# Recognition of a bacterial AhpC/TSA family protein by a nanobody

The target is the alkyl hydroperoxide reductase/thiol specific antioxidant/Mal allergen protein of Actinobacillus delphinicola: MVIGQDAPPVAVYDINGNQLTLDAFKGHPFLINFWSQNCGMCIVELRKFAAFHDKYPQPLRILAVNIDGQSDKLKKFLAKENYPFSVGIDQIKITAGRYNLVGTPTTYYADKNGKIQAKFESIIPDEELEKLFKG

The starting binder is a 117-residue nanobody: EVQLVESGGGLVQPGGSLRLSCVGSGRTLSNYIVGWYRQAPGQEPEFLARIFNQGPTKYADSVKGRFTISRDLAKSTVYLQMDYLKPEDTAVYYCNARNLPKQQSAWGQGTQVTVSS

The site consists mostly of target loops: Asn82 through Phe85, leading into Ser86 on a strand, and a segment around Pro57, just after the helical His53 and Asp54. The nanobody sets CDR2 against Asn82 and Asp54, its framework against Asp54 and Pro57, and CDR3 across Leu20, Phe25 and Ser86.

Numbering is sequential along each chain and follows no antibody scheme. All structures are predictions, and effects on binding are computed from their interfaces rather than measured. Each mutant carries substitutions in the nanobody and is compared with its parent, the incumbent, which is the best design so far.

## 1. Positions 33 and 56

With asparagine in place of Ile33 in CDR1 and serine in place of Pro56 in CDR2, the modelled interface improves, and this mutant becomes the incumbent. Ile33 rests on target Pro84, which Asn33 only grazes. Pro56 lies against target Asn82 and hydrogen-bonds to it through the backbone, whereas serine uses its hydroxyl. Binder Phe52 takes over from Arg50 on Pro84, and Arg50 loses its bond to the Asn82 backbone. Neither substitution can be credited alone.

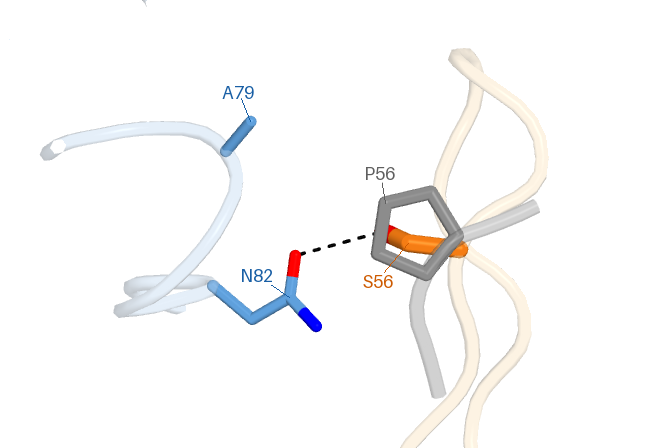
Serine (orange) in place of Pro56 (gray), with target Ala79 and Asn82 in blue. In every panel, a dashed line is a polar contact in that particular model; the text counts only contacts that most of the models share.

## 2. Position 102

Tyrosine in place of Lys102 in CDR3 is predicted to diminish binding sharply. The ring settles on target Ala24, which lysine scarcely reaches, and the backbone bonds to target Arg61. However, the nanobody shifts. It gains hydrogen bonds to target His53 and Asp54, but binder Leu100, Pro101 and Gln103 lose contacts with target Ser86, Asn18 and Ala24, respectively. These losses probably outweigh the gains.

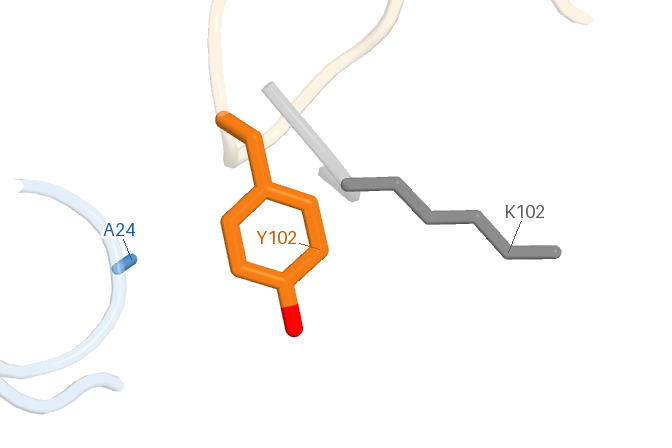
Tyrosine in place of Lys102 near target Ala24, with the old binder laid onto the new pose.

## 3. Position 52

Predicted affinity is much lower with tyrosine in place of Phe52 in CDR2. Phenylalanine lies against target Asn82 and Pro84, while tyrosine hydrogen-bonds to target Asp54 in an altered pose. Other contacts form, but binder Ser56 loses its bond to Asn82, and CDR3 loses packing with target Phe85 and Asn18. Satisfying the added hydroxyl may pull the binder out of register.

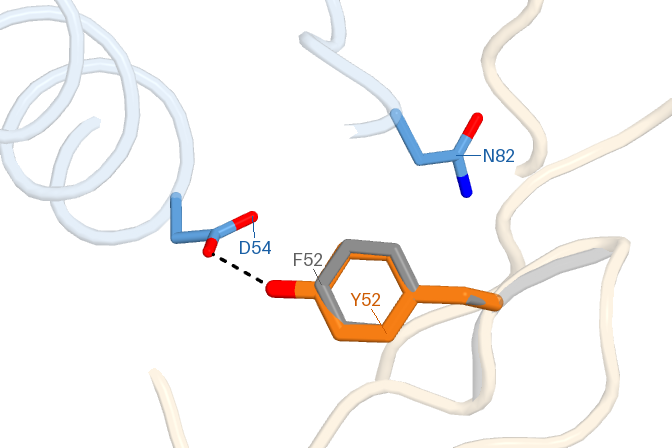
Tyrosine in place of Phe52 near target Asp54 and Asn82, with the old binder laid onto the new pose.

## 4. Positions 50 and 54

Glutamine in place of Arg50 and leucine in place of Gln54, both in CDR2, are predicted to destabilize the complex greatly. The mutant cannot be placed reliably on the target. Binder Gln54 has no steady partner, but Arg50 forms a salt bridge with target Asp54. Neutral glutamine cannot reproduce it, which is a plausible cause, though not an isolated one.

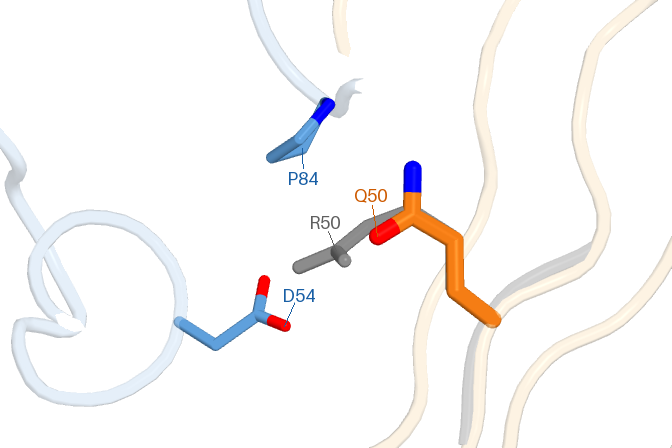
Glutamine in place of Arg50, laid onto the earlier pose, with target Asp54 and Pro84.

## 5. Positions 52 and 56

With tyrosine in place of Phe52 and leucine in place of Ser56, the modelled interface deteriorates severely, leaving the binding geometry uncertain. The tyrosine is already unfavorable alone, and leucine has no hydroxyl to continue serine's bond to target Asn82.

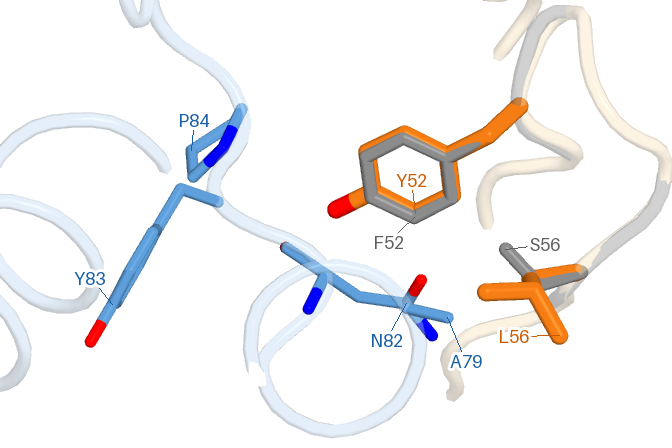
Tyrosine and leucine in place of Phe52 and Ser56, laid onto the earlier pose, with target Ala79, Asn82 and Pro84.

## 6. Positions 54 and 102

For leucine in place of both Gln54 and Lys102, the predicted effect is strongly negative, and no dependable pose emerges. The contacts do not explain this: binder Gln54 has no persistent partner, and Lys102 only brushes target Ala24.

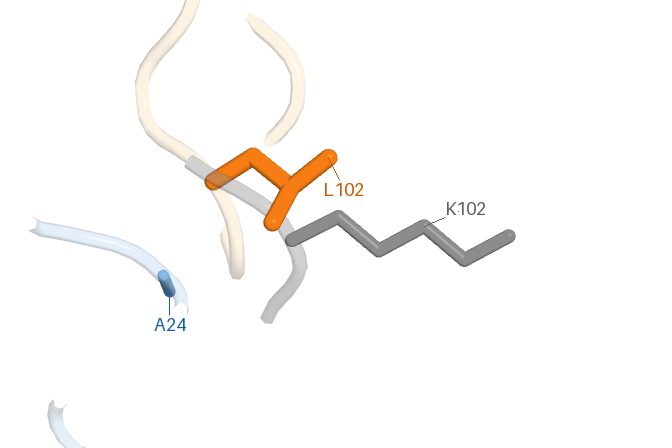
Leucine in place of Lys102, with target Ala24.

## 7. Position 52

Isoleucine in place of Phe52 is predicted to boost binding and is carried forward. It stays against target Asn82 but gives up Pro84. Binder Arg50 returns to that proline and gains a hydrogen bond to Asn82, while Ser56 bonds to the backbone of target Ala79. A nonpolar side chain smaller than phenylalanine or tyrosine seems to leave its neighbors room to engage.

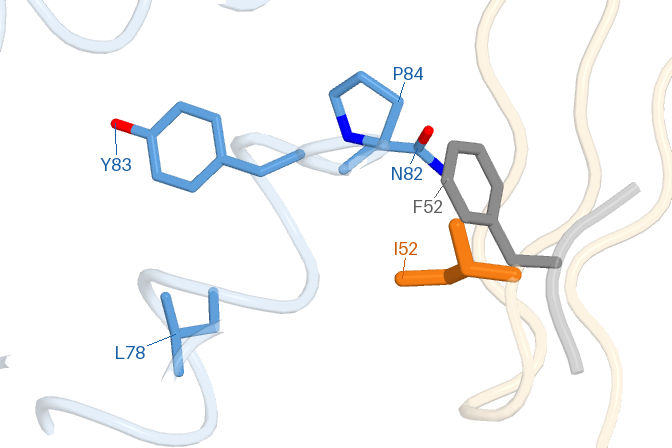
Isoleucine in place of Phe52, with target Leu78, Asn82, Tyr83 and Pro84.

## 8. Positions 50 and 57

Proline in place of Arg50, together with isoleucine in place of Thr57 in CDR2, gives far lower predicted affinity and no trustworthy pose. Thr57 hardly meets target Asn82, but Arg50 now engages target Asp54, Asn82 and Pro84. Proline has neither its charge nor its hydrogen-bond donors and may distort the backbone, making it the likelier cause.

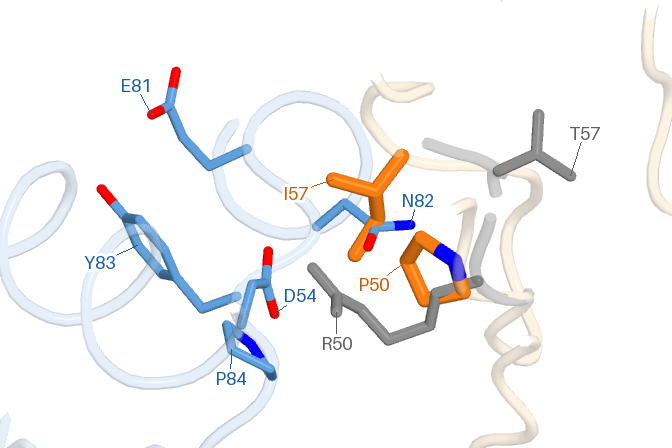
Proline and isoleucine in place of Arg50 and Thr57, laid onto the earlier pose, with target Asp54, Asn82 and Pro84.

## 9. Position 54

Valine in place of Gln54 leaves predicted affinity essentially unchanged, so the incumbent stands. Glutamine now leans on target Ile15, whereas valine leans on target Ala79, and the backbone of binder Gln103 gains a bond to target Arg61. The exchange appears roughly even.

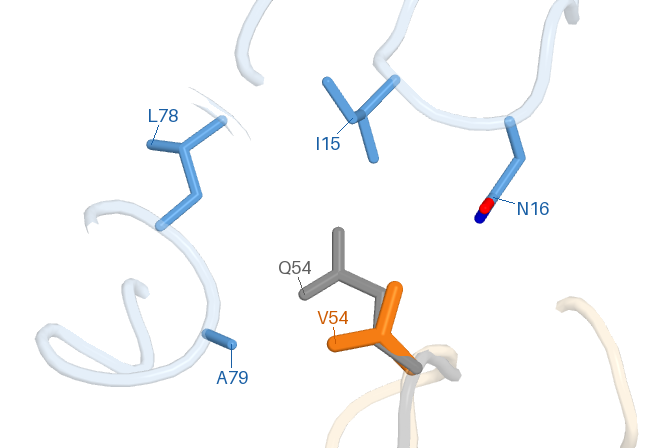
Valine in place of Gln54, with target Ile15, Asn16, Leu78 and Ala79.

## 10. Position 103

Arginine in place of Gln103 in CDR3 is predicted to destabilize the complex severely. Glutamine fits against target Ala24, Phe25 and Arg61 and hydrogen-bonds to Ser86. The mutant has no well-defined placement, perhaps because a longer, positive side chain crowds this niche and repels Arg61.

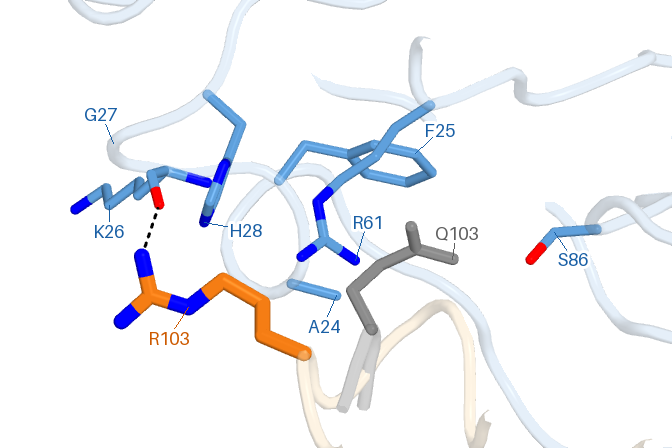
Arginine in place of Gln103, with target Ala24, Phe25, Arg61 and Ser86.

## 11. Position 58

With tyrosine in place of Lys58 in CDR2, the predicted effect is heavily negative. Lysine lies along target Asn82, while the mutant's pose is unresolved. A rigid, neutral ring may be a poor replacement for a flexible cation on this polar surface.

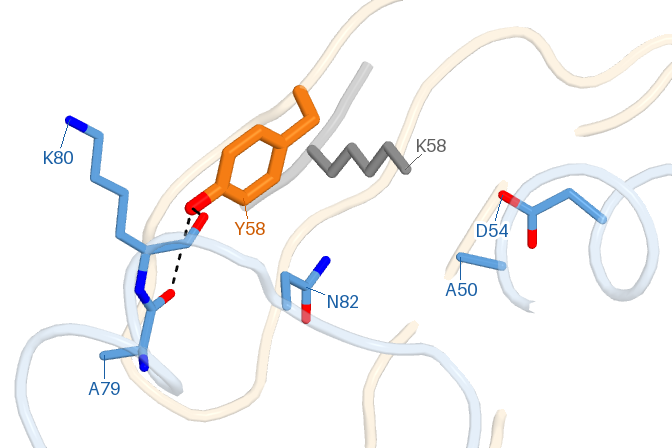
Tyrosine in place of Lys58, with target Asp54, Lys80 and Asn82.

## 12. Position 50

Histidine in place of Arg50 is predicted to diminish binding greatly, and no convincing complex results. Shorter and mostly uncharged, histidine probably cannot keep the salt bridge to target Asp54 while also reaching Asn82 and Pro84. This single substitution isolates the importance of the arginine.

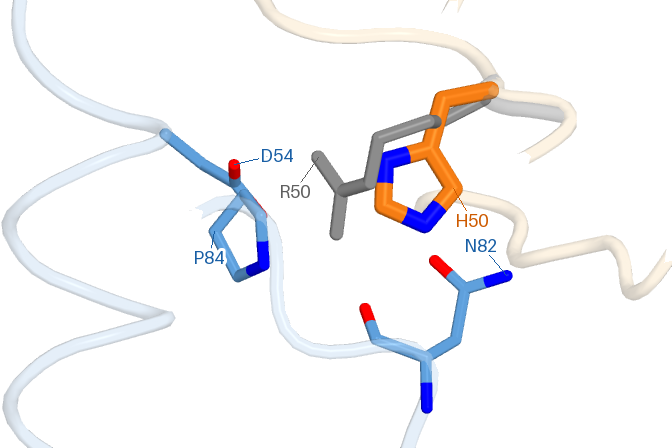
Histidine in place of Arg50, laid onto the earlier pose, with target Asp54, Asn82 and Pro84.

## 13. Position 53

Predicted affinity is higher with valine in place of Asn53 in CDR2, and the mutant becomes the incumbent. Both residues only skim target Asn16, so the contacts leave the gain unexplained.

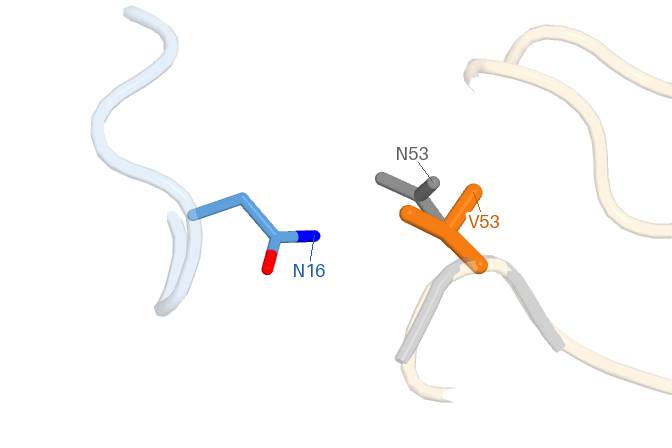
Valine in place of Asn53, with target Asn16.

## 14. Position 100

The modelled interface deteriorates sharply with tryptophan in place of Leu100 in CDR3. The backbone hydrogen bond to target Ser86 survives, but the side chain now rests on Ser86 instead of target Phe85. The indole is probably too bulky for the space leucine occupies.

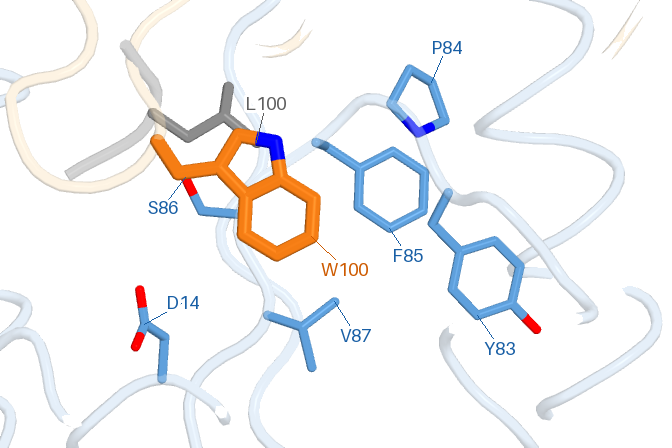
Tryptophan in place of Leu100, with target Pro84, Phe85 and Ser86.

## 15. Positions 58 and 101

Arginine in place of Lys58, with asparagine in place of Pro101 in CDR3, has a negative predicted effect, and the incumbent is retained. In the incumbent, Lys58 forms a salt bridge with target Asp54. Arginine stays against target Asn82 but trades that bridge for a bond to the Glu81 backbone. Asn101 keeps proline's contact with target Leu20, loses Asn18 and bonds to Asp14. The new hydrogen bonds apparently fail to repay the losses, though either substitution could be responsible.

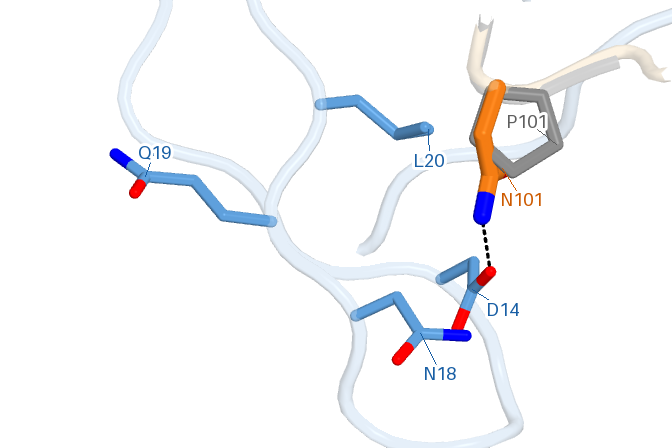
Asparagine in place of Pro101, with target Asp14, Asn18, Gln19 and Leu20.

## The final design and the target's preferences

The best design is mutant 13, which carries Asn33, Ile52, Val53 and Ser56. Its interface is modelled with confidence, and its predicted binding is far better than that of the starting nanobody.

Its sequence is: EVQLVESGGGLVQPGGSLRLSCVGSGRTLSNYNVGWYRQAPGQEPEFLARIIVQGSTKYADSVKGRFTISRDLAKSTVYLQMDYLKPEDTAVYYCNARNLPKQQSAWGQGTQVTVSS

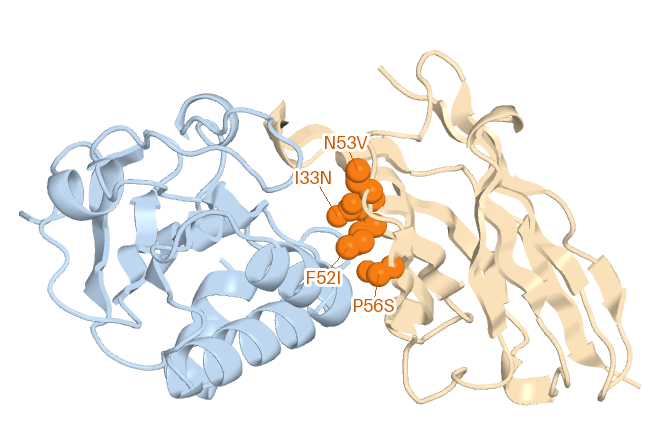
The final complex, with the target in pale blue, the binder in pale orange and side chains that differ from the start as orange spheres.

The predictions favor a largely polar CDR2 grip on target Asp54 and Asn82. Binder Arg50 and Lys58 supply positive charges for the aspartate, while a small hydroxyl side chain at 56 and a compact nonpolar one at 52 help surround the asparagine. Valine is preferred to asparagine at binder position 53, and position 54 accepts glutamine or valine.

In CDR3 they favor the original fit: a medium aliphatic Leu100 against target Phe85, Pro101 against target Asn18 and Leu20, and a neutral Gln103 bonding to target Ser86. Binder Pro45, Phe47, Arg98 and Trp107 complete the interface around target Asp54 and Pro57, although their alternatives are untested.

The predictions disfavor replacing Arg50, putting arginine at 103, and introducing tyrosine at 52, 58 or 102 or tryptophan at 100. In these models, an added hydrogen bond is a poor bargain when it displaces the contacts around target Asn82 and Ser86.